Nanobody mutations at the surface of a Brachyspira thermonuclease family protein

The target, a thermonuclease family protein from Brachyspira: MDGDTISYNNNLYRFIGIDAPELEQVYGKEARDYVSNLIKNSDKVSMLVSSYDIFDRILCHVLIDDVPLAYYMIEEKLAKETVLKYGDNGFSEIASNIVYLSKFQGRRKFTDPARYRRENR

The starting binder, a 125-residue nanobody: QVQLQESGGGLVQAGGSLRLSCAASGHTLGVFGMGWFRQAPGKEREFVGAIKQFSGSTSYADSVKDRFTISRDNAKNTVYLEMNNLKPEDTAVYYCAALFSTDGDYSDPSSYDYWGQGTQVTVSS

Computed backbone of the complex, before any changes:
């Protein structure tokens, strides 16, 4: 589990619209812990499932008390939006809100996770 | 593009309580925080407290910690400042403000993009 994935009942879920720091990356553990705490402390967790990726992860939006998890992550500067690169995954309103909120997200505290992966592979 | 309106100010005796409201209207998507500030005559505007938009995490100035509470009603786009055990030194004009950037310092008034008109709170001894 890291800041943009969770494991539940032997399924891996990948949060769409954002990319969080890798677990070994700066702020990677912070992002994971924040996600875990949001889920733990919420009254309601639900998912909007899109599809599966090539690694058999379930691509979804997670809603924490009916608010997309991505909004919380953007607010805390613990994720970079990926909607402009990969599209809306079938959820156009949430995707456009992610893009809009990301315009007001300040400087991220971590290297772009995609760049980090390239440089550390 | 965001309008903020404070209400609930007035005259209250020391030790009393008062609840201020800040109603937000207009295009509020992109607001990452709401802050309360106050300004007494002849003094600089001072941070009182703030609340984050999504997490609801709050922070307070040391002088009001444990006496003041910030809460939010998302359905009404309204933030509240509940003030208890009021003291004469709490007398000030209270302002709410909206912060659009997560890079801003929630305690720094220069980080806030939109301001209300203010509401007077007077605490008599």
């Amino acid at each position: 589990m890291d800041g943009d994935t969770i494991s539940y009942n032997n399924n891996l879920y990948r949060f769409i619209g954002i990319d969080a720091p890798e677990l070994e990356q700066v702020y990677g553990k912070e992002a994971r812990d924040y996600v875990s705490n949001l889920i733990k402390n919420s009254d309601k967790v639900s998912m909007l499932v899109s599809s599966y990726d090539i690694f058999d992860r379930i691509l979804c939006h997670v809603l924490i008390d009916d608010v997309p998890l991505a909004y919380y992550m953007i607010e805390e500067k613990l994720a970079k939006e990926t909607v402009l690169k990969y599209g809306d995954n079938g959820f156009s309103e949430i995707a456009s809100n992610i893009v809009y909120l990301s315009k007001f997200q300040g400087r991220r505290k971590f290297t772009d996770p995609a760049r980090y992966r390239r440089e550390n592979r | 593009q965001v309008q903020l309106q404070e209400s609930g100010g007035g005259l209250v005796q020391a030790g009393g309580s008062l609840r201020l409201s800040c109603a937000a209207s207009g295009h509020t998507l992109g607001v990452f925080g709401m802050g309360w500030f106050r300004q007494a005559p002849g003094k600089e505007r001072e941070f009182v407290g703030a609340i984050k938009q999504f997490s609801g995490s709050t922070s307070y100035a040391d002088s009001v910690k444990d006496r003041f509470t910030i809460s939010r009603d998302n359905a009404k786009n309204t933030v509240y400042l509940e003030m208890n055990n009021l003291k004469p030194e709490d007398t000030a004009v209270y302002y709410c403000a909206a912060l659009f950037s997560t890079d801003g310092d929630y305690s720094d008034p220069s980080s806030y993009d939109y301001w209300g008109q203010g509401t007077q709170v007077t605490v008599s001894s």

The site combines helical target residues, including Y71, Y72, I74, E75, E76, N97, Y100, L101 and F104, with loop residues V67, K77 and Q105 to R107. The nanobody reaches it with all three binding loops, CDR1, CDR2 and CDR3. Numbering runs sequentially along each chain and follows no antibody scheme.

Every structure here is a computer model, and every effect on binding is predicted, not measured. Each design mutates the baseline, meaning the best binder so far, and is compared with it.

Is F54L predicted to strengthen or weaken the complex with the target?

Result: It is predicted to weaken it greatly, so the starting binder stays the baseline. In CDR2, F54 rests against target V67, Y71, Y72, E75 and L101, and its backbone hydrogen-bonds to E75. With leucine, no reliable bound structure emerges. Leucine is also hydrophobic, so this patch probably needs the size or flat face of a ring.

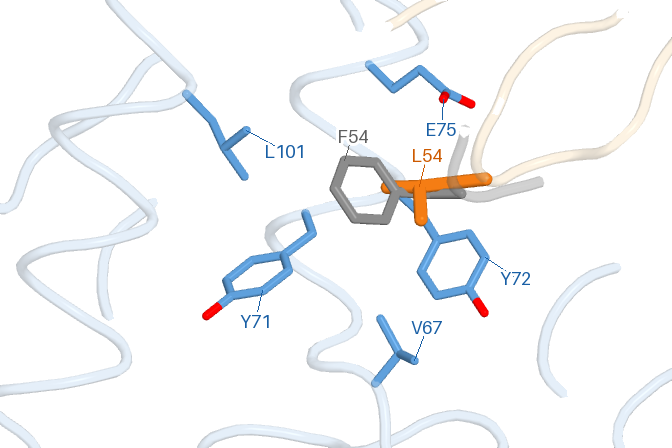
F54L beside target V67, Y71, Y72, E75 and L101, with the old side chain gray, the new one orange and target residues blue. Only one of the repeated predictions is pictured each time, with dashes for its possible hydrogen bonds; the text follows the consensus of the predictions, so the two can differ.

Does F100R leave the target bound more firmly in the model than the baseline does?

Result: Yes, firmer binding is predicted, and F100R joins the baseline. The CDR3 phenylalanine lies against target F104. Arginine keeps that contact and adds a hydrogen bond to target Y100, suggesting that a long side chain with a polar tip can serve both neighbours. Binder T102 also shifts a hydrogen bond from the backbone of target G106 to that of Q105.

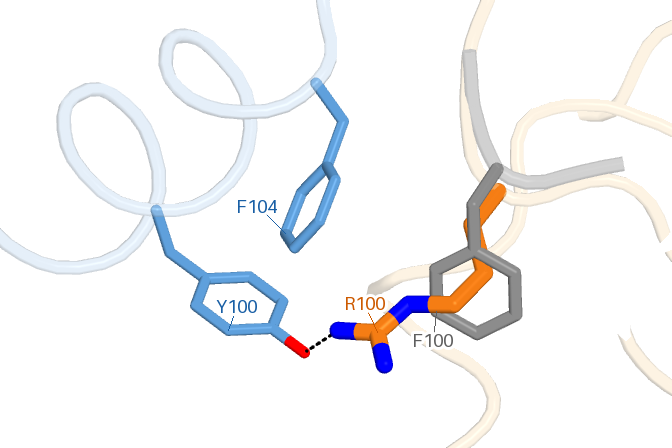
F100R with target Y100 and F104.

Is F54D expected to hurt binding?

Result: Yes, predicted binding suffers badly, and F54 stays. The phenylalanine's contacts give way to a complex too uncertain to interpret. Aspartate is short and negatively charged, probably a poor match for a largely hydrophobic patch bordered by target E75 and E76.

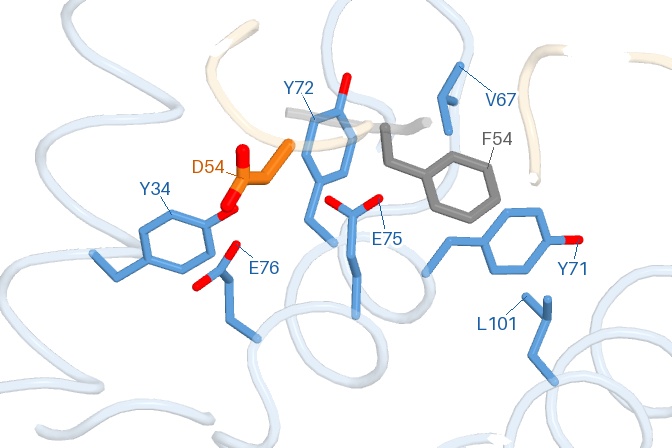
F54D laid onto the earlier pose, near target V67, Y71, Y72, E75, E76 and L101.

Is the Q53L/D103N design likely to gain or lose affinity?

Result: It is likely to lose a great deal, and is dropped. In the baseline, the backbone of binder Q53 bonds to target E75, while binder D103 forms a salt bridge with target K77, touches G106 and bonds to the R107 backbone. The mutant cannot be placed reliably. Losing the aspartate's charge may matter, but neither mutation is tested alone.

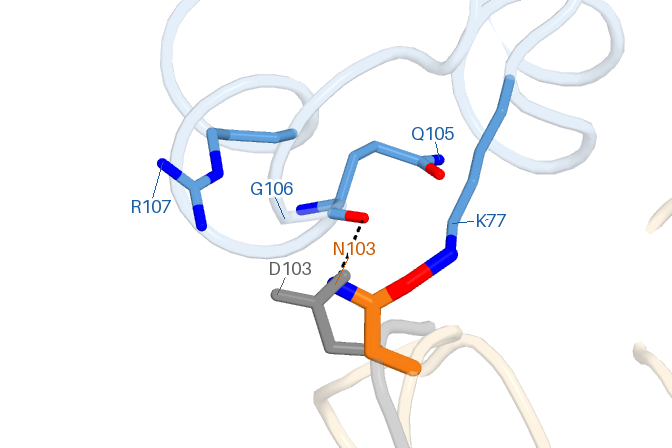
D103N with target K77, Q105, G106 and R107.

What happens to predicted affinity when L29Y is introduced?

Result: Predicted affinity falls, so the baseline keeps L29. This CDR1 leucine touches target N97, whereas tyrosine lies against target Y71, and binder F32 picks up target Q105. These exchanged contacts do not clearly explain the decline.

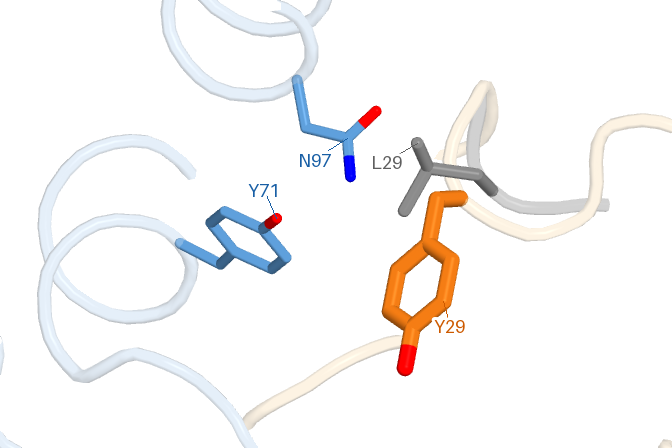
L29Y with target Y71 and N97.

What is the expected binding consequence of K52N/F54L/S55G/R100K?

Result: Decline, predicted to be large, and none of the four is kept. In the baseline, binder K52 forms a salt bridge with target E76, binder S55 bonds to target E75, and binder R100 reaches target Y100 and F104. The mutant has no dependable binding position. F54L, damaging by itself, could account for this, leaving the other three unjudged.

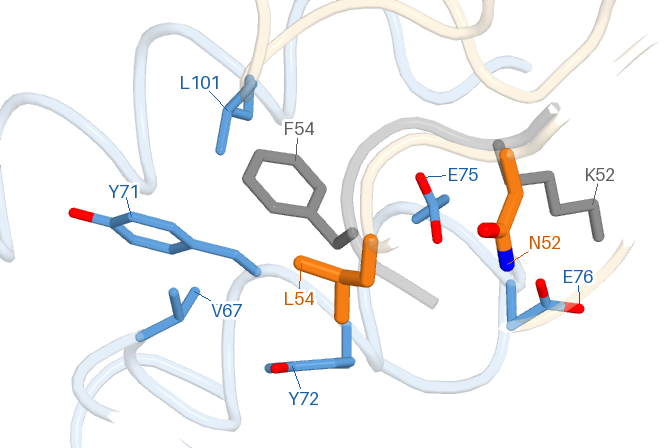
F54L and K52N laid onto the earlier pose, near target V67, Y71, Y72, E75, E76 and L101.

Does T102N strengthen or weaken the modelled complex?

Result: It strengthens the modelled complex and is carried forward. Like threonine, this CDR3 asparagine uses its backbone to bond to target K77 and F104. It trades a hydrogen bond to the target's Q105 backbone for one to the E75 backbone, and leans on K77. The longer amide may reach the target's main chain more comfortably. The gain comes even though binder D103 loses its salt bridge in this model.

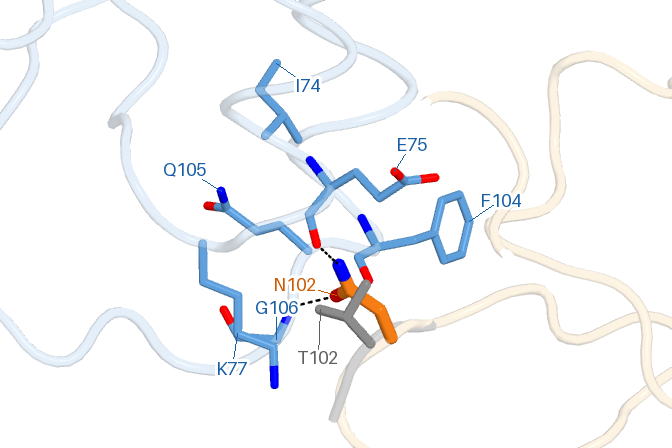
T102N among target I74, E75, K77, F104, Q105 and G106.

Would G30S/F54L/R100T/S101A be expected to hold the target more firmly than the baseline does?

Result: No, far less firmly by prediction, and the baseline stands. Before mutation, binder G30 and S101 only graze target Y100 and F104 respectively, while binder R100 rests on target F104. Afterwards there is no trustworthy arrangement to inspect. Losing the binder's F54 ring is again a plausible cause, though the other mutations may contribute.

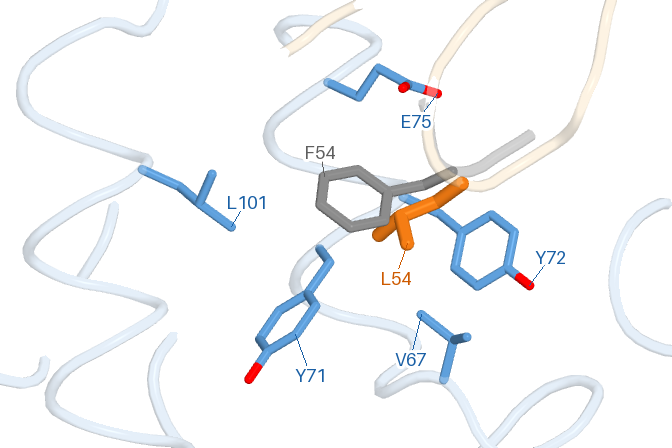
F54L laid onto the earlier pose, beside target V67, Y71, Y72, E75 and L101.

Does F32M hurt predicted binding?

Result: Yes, the predicted harm is severe, and F32 is retained. This CDR1 ring nestles among target I74, E75, L101, F104 and Q105, of which methionine keeps only E75. Binder L29 also moves from target Y71 to Y100. A slim, flexible side chain apparently cannot fill the space as the ring does.

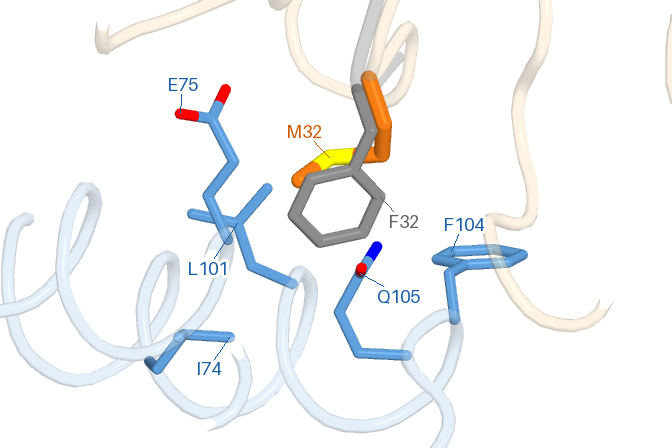
F32M with target I74, E75, L101, F104 and Q105.

Is the F32W design likely to gain or lose affinity?

Result: It is likely to lose affinity, and is set aside. Tryptophan preserves the packing against target I74, E75, L101 and F104 and adds a hydrogen bond to the F104 backbone, but gives up Q105. Binder L29 shifts as it does with methionine. The milder loss suggests that this spot prefers an aromatic ring, with phenylalanine the better fit.

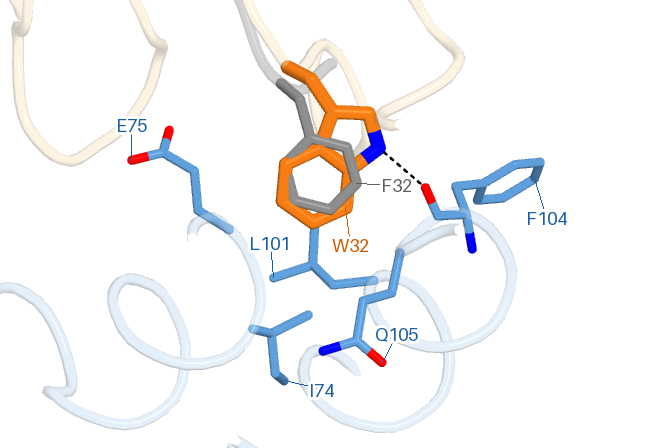
F32W with target I74, E75, L101, F104 and Q105.

What happens to computed affinity when F54H/S55N is introduced?

Result: Computed affinity falls steeply, and the baseline is unchanged. Both original residues hydrogen-bond to target E75, and binder F54 also covers target Y71, Y72 and L101. No convincing complex is found for the mutant. Histidine's smaller, more polar ring may suit the patch poorly, but its effect cannot be separated from that of S55N.

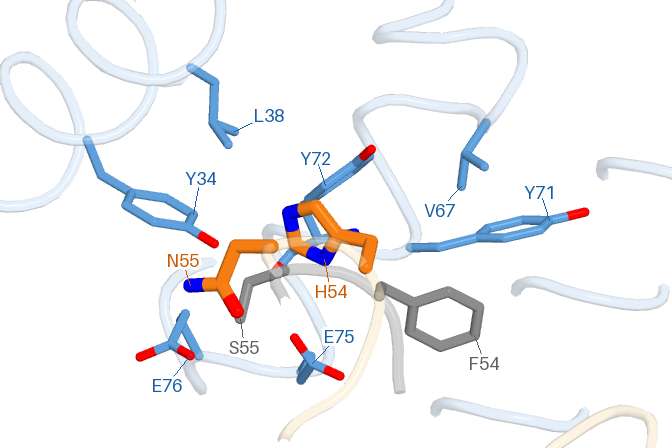
F54H and S55N laid onto the earlier pose, near target Y34, V67, Y71, Y72, E75 and E76.

What verdict describes the predicted binding consequence of G30H/S101Q?

Result: Improvement, as predicted, and both mutations enter the baseline. Where glycine merely brushes target Y100, binder H30 lies against it and hydrogen-bonds to target N97. Binder Q101 turns serine's faint contact with target F104 into proper packing. Elsewhere in the binder, N102 gains contacts while H27 and L29 lose some. Both larger side chains seem to fill unused space, though either could be supplying the benefit.

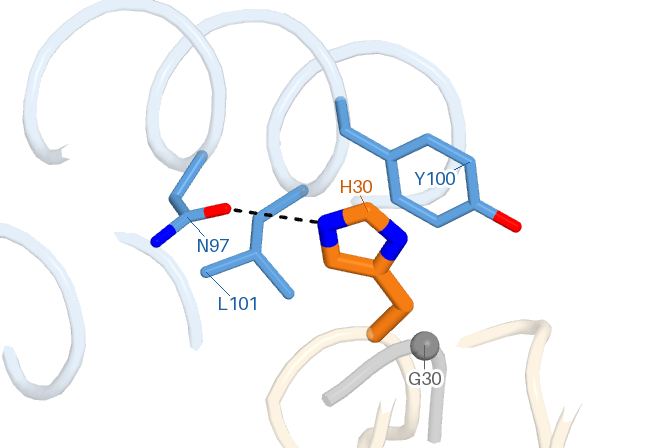
G30H with target N97, Y100 and L101.

Is L29V/Q53Y/F54Y/Y106R predicted to strengthen or weaken the complex?

Result: It is predicted to strengthen it, and all four are adopted. Binder V29, like the leucine before it, hardly meets the target, and binder position 106 makes no consistent contact either way. Binder Y53 keeps the backbone bond to target E75, and Y54 keeps all of phenylalanine's contacts. New hydrogen bonds join binder S55 to target E76 and binder R100 to target Y100. These may explain the gain, but no single mutation can be credited.

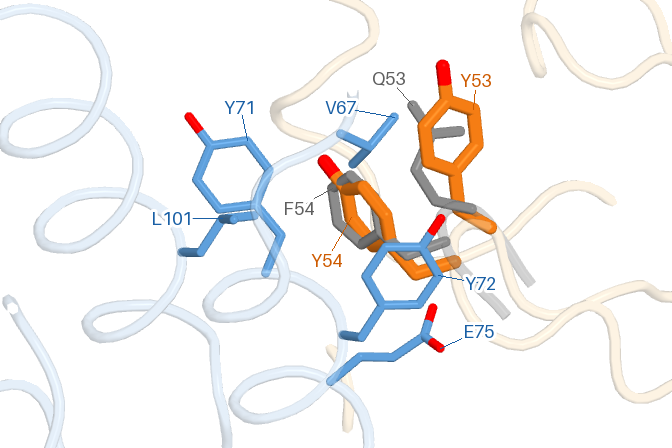
F54Y and Q53Y with target V67, Y71, Y72, E75 and L101.

Does D103Y leave the target bound more firmly in the model than the baseline does?

Result: No, looser binding is predicted, so D103 remains. In this baseline the aspartate again pairs with target K77, and it bonds to the R107 backbone. Tyrosine makes neither interaction and lies against target F104 and G106, while binder R100 loses its contact with F104. The added ring seems a poor trade for a charge that complements this basic loop.

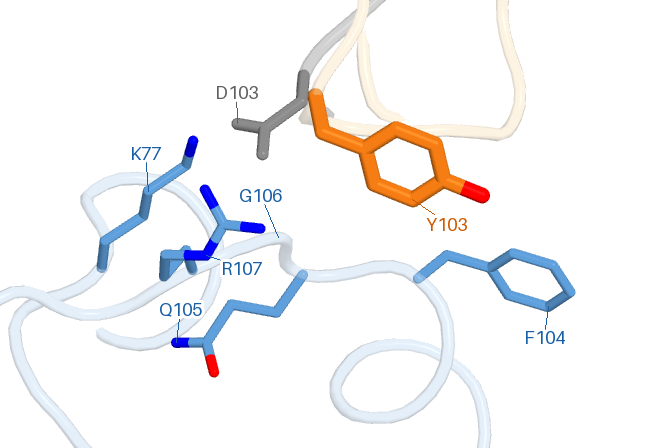
D103Y with target K77, F104, Q105, G106 and R107.

Is Q101L expected to hurt binding?

Result: No, predicted binding is essentially unchanged, and the baseline keeps Q101. Glutamine and leucine both sit against target F104, so packing probably matters more here than polarity. Binder R100 loses its hydrogen bond to target Y100 at no evident net cost.

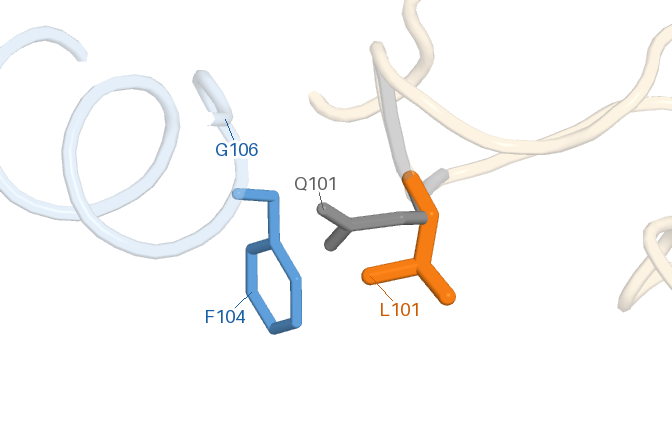
Q101L with target F104 and G106.

Is the V29L/H30G/Y54F/R100G design likely to gain or lose affinity?

Result: It is likely to lose heavily, and is discarded. Binder L29 gains packing against target N97, Y100 and L101, and binder F54 matches tyrosine's contacts. The glycines, however, give up the hydrogen bonds to target N97 and Y100 and scarcely reach Y100 and F104. Binder F32 and S55 lose contacts too. Stripping away the histidine and arginine side chains is the likeliest cause, although neither change is isolated.

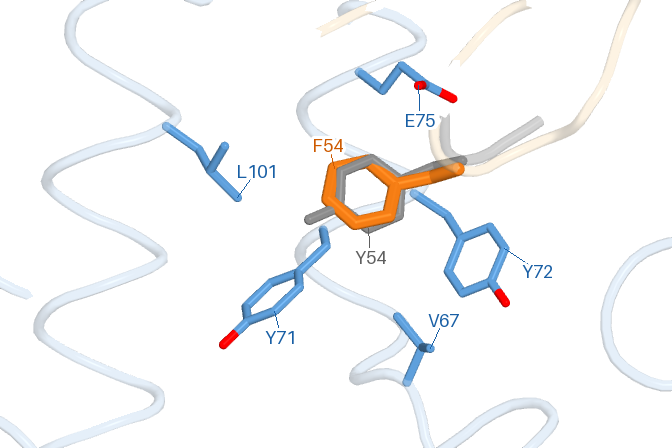
Y54F with target V67, Y71, Y72, E75 and L101.

What happens to predicted affinity when Y53F is introduced?

Result: Predicted affinity holds about steady, and Y53 stays. Either residue bonds to target E75 through its backbone, which may be why the tyrosine hydroxyl is dispensable.

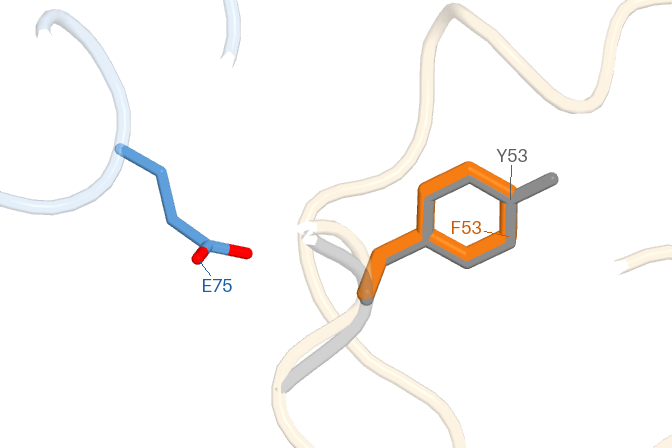
Y53F with target E75.

The best design overall carries L29V/G30H/Q53Y/F54Y/F100R/S101Q/T102N/Y106R. Its interface is modelled with confidence, and it is predicted to bind far better than the starting nanobody.

Its sequence: QVQLQESGGGLVQAGGSLRLSCAASGHTVHVFGMGWFRQAPGKEREFVGAIKYYSGSTSYADSVKDRFTISRDNAKNTVYLEMNNLKPEDTAVYYCAALRQNDGDRSDPSSYDYWGQGTQVTVSS

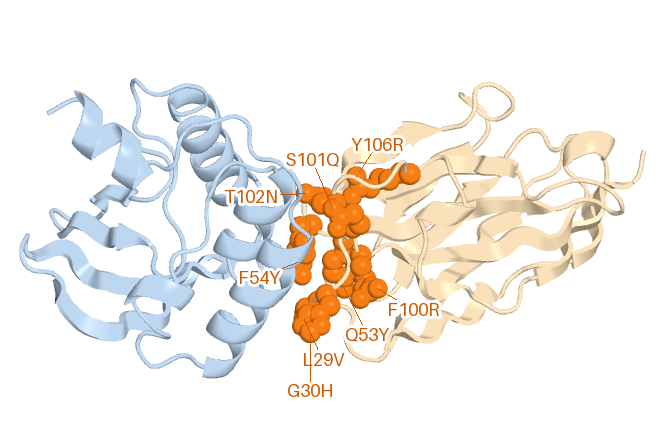
The whole final complex, with the target pale blue, the binder pale orange and side chains that differ from the start as orange spheres.

Against this target, the predictions favor two aromatic anchors. Binder position 32 does best with phenylalanine, set among target I74, E75, L101 and F104. Binder position 54 takes phenylalanine or tyrosine against target V67, Y71, Y72 and L101. Beside it, the best design keeps K52, S55 and the CDR2 backbone engaged with the target's acidic E75 and E76, although those two binder residues are never changed alone.

Around the anchors, the predictions favor side chains that both pack and hydrogen-bond: arginine at binder position 100 for target Y100 and F104, asparagine at 102 for the target backbone, and aspartate at 103 for target K77 and R107. Binder H30 and Q101 are favored as a pair over glycine and serine. There is latitude at binder position 101, which accepts leucine, and at 53, which accepts phenylalanine.

The binder changes to avoid, on these predictions, are leucine or aspartate at 54, methionine or tryptophan at 32, and tyrosine at 29 or 103. Q53L/D103N, F54H/S55N and the design with glycines at 30 and 100 also fare very poorly, though only as combinations can they be judged.